Engineer: The target is an HPF/RaiA family ribosome-associated protein from Planctomycetota: MRIQVFARNVTLAPSLAEFIERRLQFALGRFSSRVNEVMVRLDDLNGPRGGVDQQCRIDASVLPSAHKTAAGKGASIHAAVCQAADRIARAVRKDLTRRRTCRVRAGRRAGM

The starting design is a 63-residue minibinder: MIEFEEAKRRAIRLVRRYNRKRGVRLRMFLYYKKDGVWYFIFRDDKGNVNFVYIFDRRRRRRQ

In silico complex, binder last:
């Protein structure tokens, strides 16, 4: 599982890099044989009117050809990362389960 | 292992990809590697700072 991070106007300290890697390994590590690439995008959205000011978007490439995306928001970048990580893990899990089920159902319906 | 030139190419691709619609010019002005992670820092001509992490995984543990 390859991880890359892009951030605009969010300072990336080494401790944040470690946090992101650790959280993604916790969330996706069990799927690491099927998750090829994980791209994390961090933005400090200038929301001066009381909006959410930290956003994390995660894109996961799921073999053989699926792409899943999820986003998280929060008052802190850590909260945004946590929310996005939980959501991408759920999306990947559901996709892998659905593909297995659909293959079985498609074969049953076609094979009459 | 990710060599510097490959890490640089990936970082340039990412920073260009996520700034394509902004019509800005980008300049890399700092890079370094620490604890298996490449850090690339770009500045655009509008004063924004863009950071890219390239994780170079050396561990052979399976999860």
């Amino acid at each position: 599982m390859r991880i890359q991070v892009f951030a605009r106007n969010v300072t990336l300290a080494p401790s944040l890099a470690e946090f992101i890697e650790r959280r993604l390994q916790f969330a996706l590590g069990r799927f690491s044989s099927r998750v090829n690439e994980v791209m994390v995008r961090l933005d400090d959205l200038n929301g001066p009117r009381g909006g959410v000011d930290q956003q994390c978007r995660i894109d996961a490439s799921v073999l053989p050809s699926a792409h899943k995306t999820a986003a998280g928001k929060g008052a802190s970048i850590h909260a945004a990362v946590c929310q996005a990580a939980d959501r991408i893990a759920r999306a990947v899990r559901k996709d892998l389960t659905r593909r297995r089920t659909c293959r079985v159902r498609a074969g049953r319906r076609a094979g009459m | 292992m990710i060599e510097f030139e490959e890490a640089k190419r990936r970082a340039i691709r990412l920073v260009r990809r996520y700034n394509r619609k902004r019509g800005v010019r980008l300049r890399m002005f700092l890079y370094y590697k620490k604890d298996g992670v490449w850090y690339f820092i770009f500045r655009d001509d509008k004063g924004n700072v863009n950071f890219v992490y390239i994780f170079d995984r050396r561990r052979r543990r399976r999860q």

Where do they meet?

Analyst: The binder's third strand pairs with the target's backbone from I3 to N9, laying binder F51, Y53 and F55 over a nonpolar patch around target I3, V5, L12 and A17. Its first helix covers target F6, M39, R8 and R41. Every structure and effect on binding here is a computational prediction, not a measurement.

Engineer: What does Y18->K + N48->P do?

Analyst: It ranks far lower than the start. Helix residue Y18 covers target F6, M39 and R41, while strand residue N48 hydrogen-bonds to target N9. The variant cannot be placed reliably. Lysine may repel R41, or proline may distort the strand.

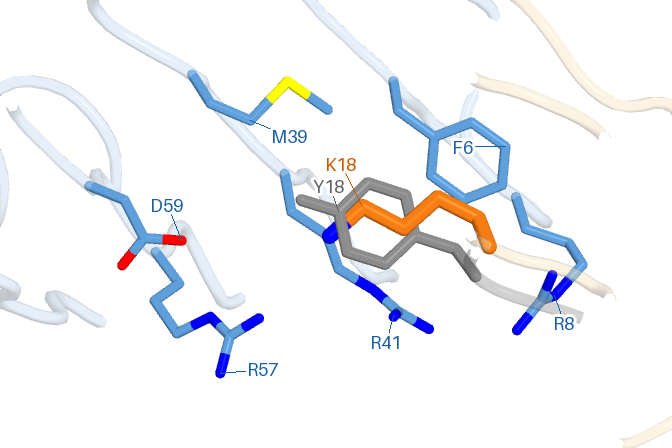
Y18->K, with the old side chain gray, the new one orange and target residues, including F6, R8, M39 and R41, blue. Each close-up shows one of several predicted models, with close polar atoms joined by dashes; the text goes by what most predictions agree on, which may be fewer bonds.

Engineer: And L14->V?

Analyst: The modelled interaction gets stronger, making this the running best. This helix position keeps target M39 and trades Q4 for F6, so compact valine may suit that hydrophobic surface better.

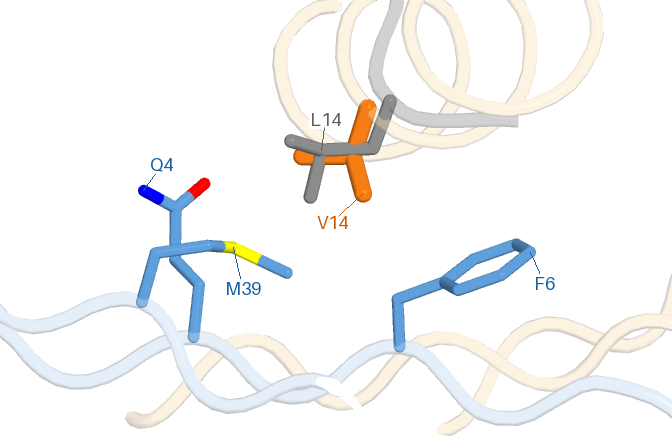
L14->V beside target Q4, F6 and M39.

Engineer: What about F51->I + F55->H?

Analyst: That is predicted to diminish binding sharply. F51 lies against target A7 and V10 through L12, and F55 against target I3, V5, A17 and E21. No dependable arrangement emerges afterward. Histidine may be too polar here, but neither change is isolated.

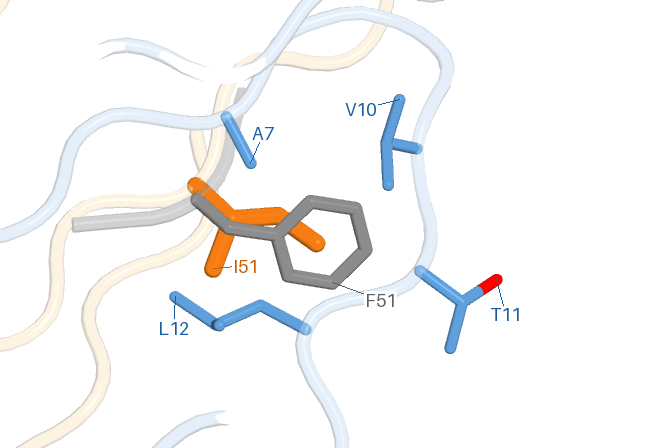
F51->I beside target A7, V10, T11 and L12.

Engineer: V49->A + F55->K?

Analyst: It ranks far lower, with no trustworthy placement. V49 bonds to target N9 through its backbone, which alanine could also do, so the likelier cost is a charge on F55's largely nonpolar patch.

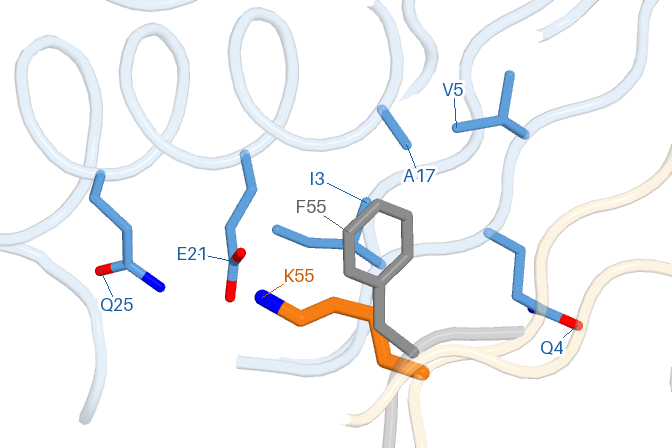
F55->K laid onto the earlier pose, near target I3, V5, A17 and E21.

Engineer: How does V49->I fare?

Analyst: The ranking hardly moves, and V49 stays. Isoleucine retains the backbone hydrogen bonding to target N9, which its extra carbon takes no part in.

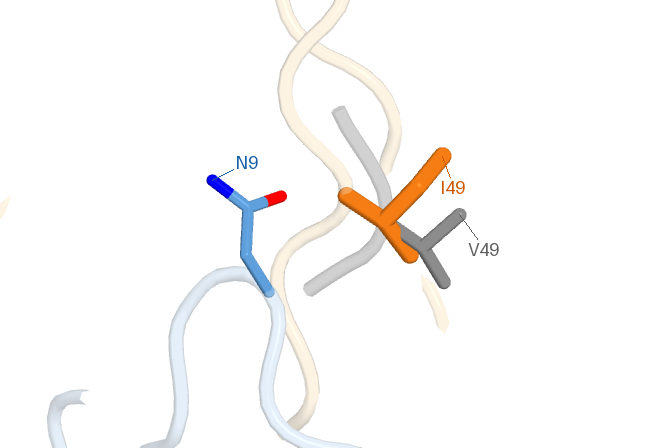
V49->I beside target N9.

Engineer: I54->V + F55->Y?

Analyst: The modelled interaction is about as strong, so neither is kept. The binder shifts: position 54 leaves target Q4 and takes over the backbone bond to target I3, while Y55 has no lasting partner. Binder V14 moves from target F6 to Q4.

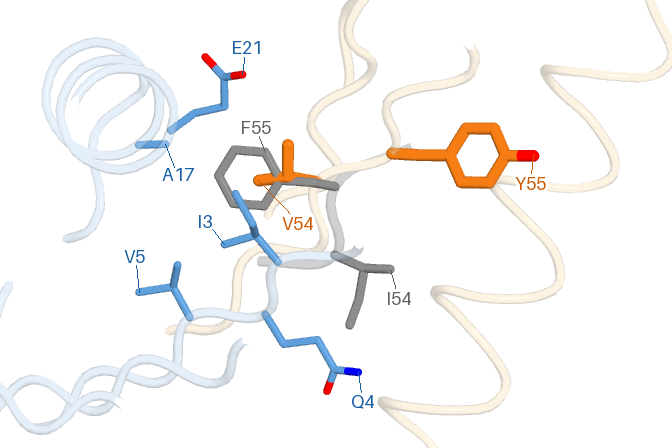
I54->V + F55->Y near target I3, Q4, V5, A17 and E21.

Engineer: D35->Y + R58->L?

Analyst: This trial ranks about level and is set aside. Neither loop position consistently touches the target, before or after.

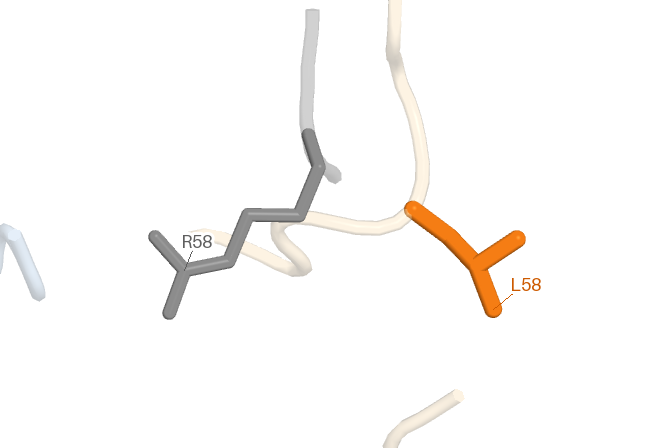
R58->L, with the old binder laid onto the new pose and no target residue close enough to draw.

Engineer: What happens with V14->Y + Y39->L?

Analyst: The modelled interaction gets much weaker, leaving the binder's position uncertain. V14 sits against target F6 and M39, and Y39, on the second strand, against target P14 and A17. Tyrosine may crowd the first site, or leucine may fit the second poorly.

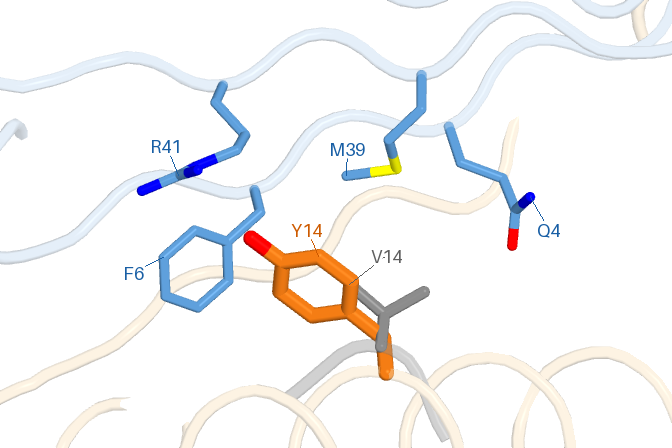
V14->Y laid onto the earlier pose, near target Q4, F6, M39 and R41.

Engineer: V14->W + R22->Q?

Analyst: Predicted binding falls steeply, and no credible complex forms. Replacing loop residue R22 removes a like charge near target R8, but also a side chain resting against it. Another large ring at 14 suggests crowding by target F6 and M39, though again it is not tested alone.

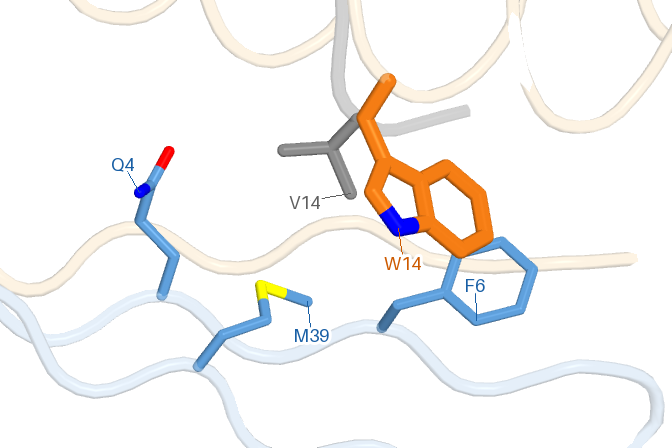
V14->W laid onto the earlier pose, near target Q4, F6 and M39.

Engineer: F51->I + Y53->L?

Analyst: This pair is predicted to boost binding greatly and joins V14 in the running best. The strand keeps its backbone bonds to target A7 and V5. I51 narrows its packing to target L12, while L53 still covers target V5, L12 and A17, giving up tyrosine's hydrogen bonds to the L12 and A13 backbone. Smaller aliphatic side chains may seat the strand better, though the credit belongs to the pair. This also makes F55->H the likelier culprit in the earlier trial with F51->I.

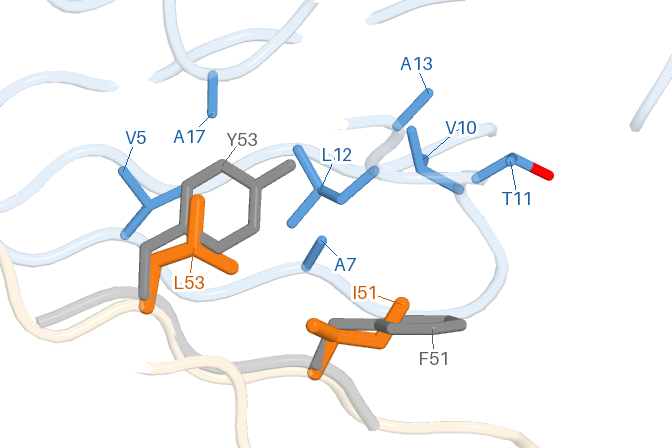
F51->I + Y53->L near target V5, A7, L12 and A17.

Engineer: R10->Q?

Analyst: It ranks about the same, so R10 remains. On the helix, glutamine exchanges a like-charge approach to target R2 for a hydrogen bond to target Q4. That looks favorable, and the contacts do not explain the flat result.

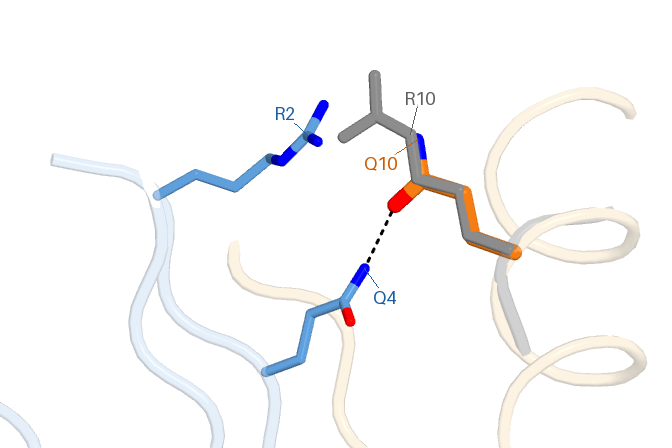
R10->Q beside target R2 and Q4.

Engineer: Y18->E + V49->I?

Analyst: Predicted binding holds steady, and neither change is adopted. E18 loses target M39 but keeps F6 and gains a salt bridge to R41, while I49 preserves the bonding to target N9. Binder R57 loses its salt bridge to target E21, so gains and losses may cancel.

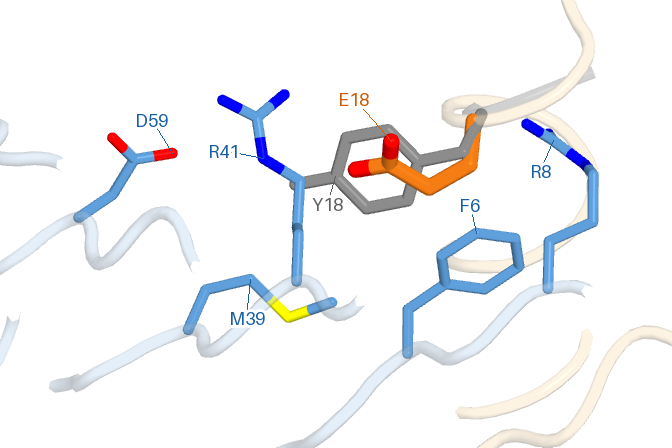
Y18->E among target F6, R8, M39, R41 and D59.

Engineer: N48->D + R57->E?

Analyst: It ranks higher, and both changes carry forward. Position 48 gives up its hydrogen bond to target N9 and rests against target R8, where a negative charge plausibly helps. Loop position 57 loses its salt bridge to target E21 and finds no stable replacement. Their separate contributions are unknown.

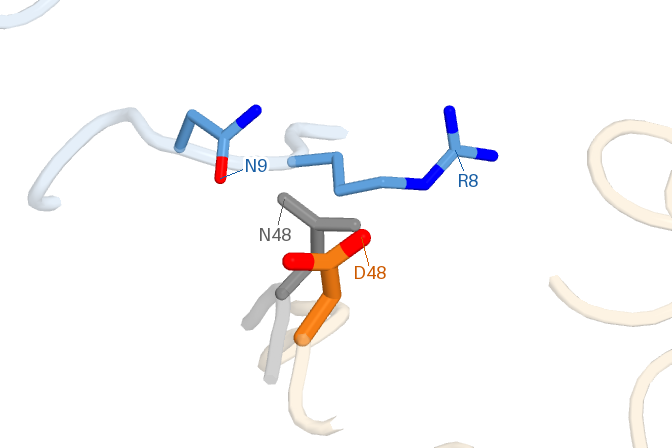
N48->D beside target R8 and N9.

Engineer: I54->N + F55->I?

Analyst: The modelled interaction becomes far weaker, without a reliable arrangement. Beforehand, I54 touches target Q4 and F55 spans target I3 to E21. Asparagine may favor the strand less, or isoleucine may lack the ring's reach.

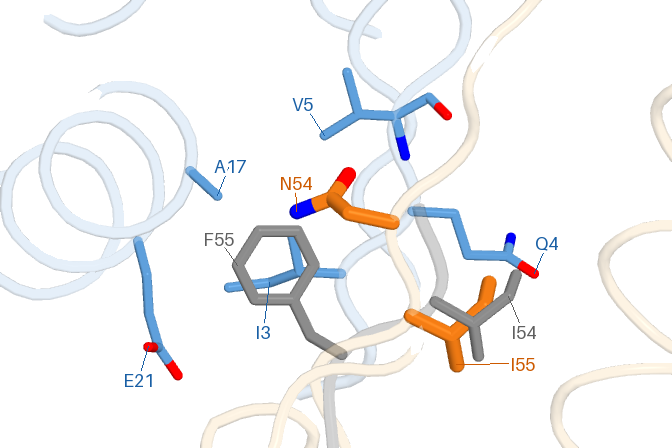
I54->N + F55->I laid onto the earlier pose, near target I3, Q4, V5, A17 and E21.

Engineer: N50->Q + I51->T?

Analyst: That ranks lower. Q50 keeps target F6 but loses target R8, as do binder N19 and D48. T51 retains the contacts with target A7 and L12, though it is more polar. The longer amide may disturb the network around R8, and threonine may contribute too.

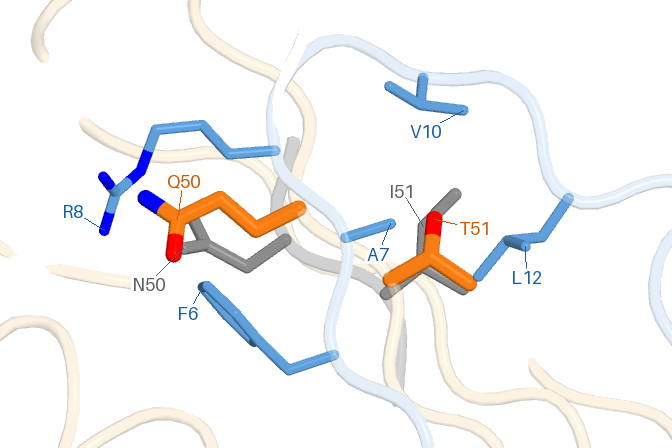
N50->Q + I51->T near target F6, A7, R8 and L12.

Engineer: F55->Y + Q63->I?

Analyst: It is predicted to diminish binding. The binder sits differently, with Y55 hydrogen-bonding to target E21 and Q25 but losing V5, A17 and the backbone bond to I3. Position 63 stays unengaged. Both trials with Y55 dislodge that residue, suggesting its hydroxyl fits the original seat poorly, although the earlier pair ranks level.

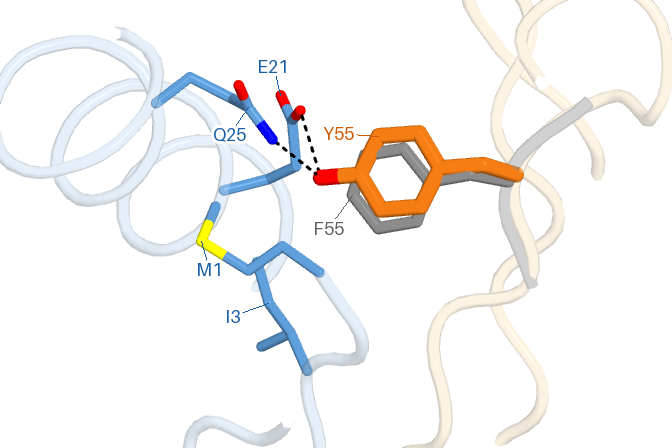
F55->Y, with the old binder laid onto the new pose, near target M1, I3, E21 and Q25.

Engineer: N19->F?

Analyst: This single change ranks far lower. Helix residue N19 hydrogen-bonds to target R8, whereas phenylalanine only grazes target F6. Binder Y18 also loses its backbone bond to R8, suggesting that this polar anchor matters.

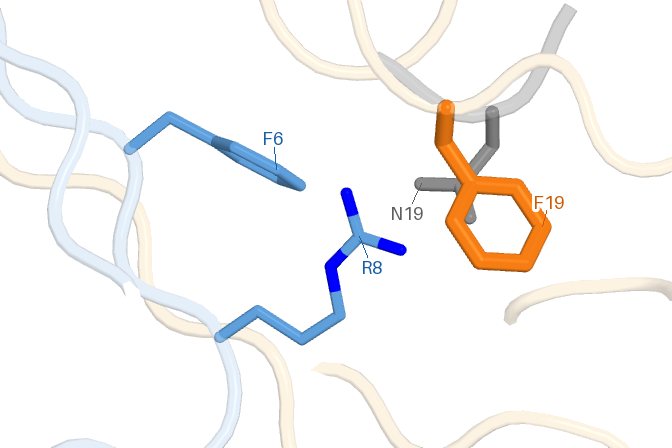
N19->F beside target F6 and R8.

Engineer: Which design comes out best overall?

Analyst: The one carrying L14->V + N48->D + F51->I + Y53->L + R57->E, which ranks far above the start and has a confidently predicted interface: MIEFEEAKRRAIRVVRRYNRKRGVRLRMFLYYKKDGVWYFIFRDDKGDVNIVLIFDERRRRRQ

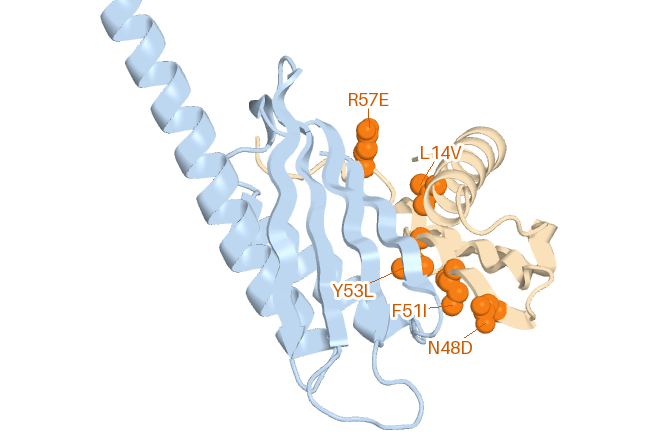
The final complex, with the target pale blue, the binder pale orange and side chains that differ from the start as orange spheres.

Engineer: So what does this target want from a binder?

Analyst: The predictions favor a strand paired with the backbone of target I3, V5 and A7, with aliphatic residues at binder 51 and 53 and phenylalanine at 55 covering the nonpolar patch. They favor a small hydrophobic residue at 14 against target F6 and M39, and polar partners around target R8: asparagines at binder 19 and 50, and perhaps aspartate at 48. Binder 18 appears to accept tyrosine or glutamate near target R41.

The clearest thing to avoid is phenylalanine at 19. Paired changes also argue against large rings at 14 and against replacing F55, and the combinations Y18->K + N48->P and N50->Q + I51->T are both disfavored.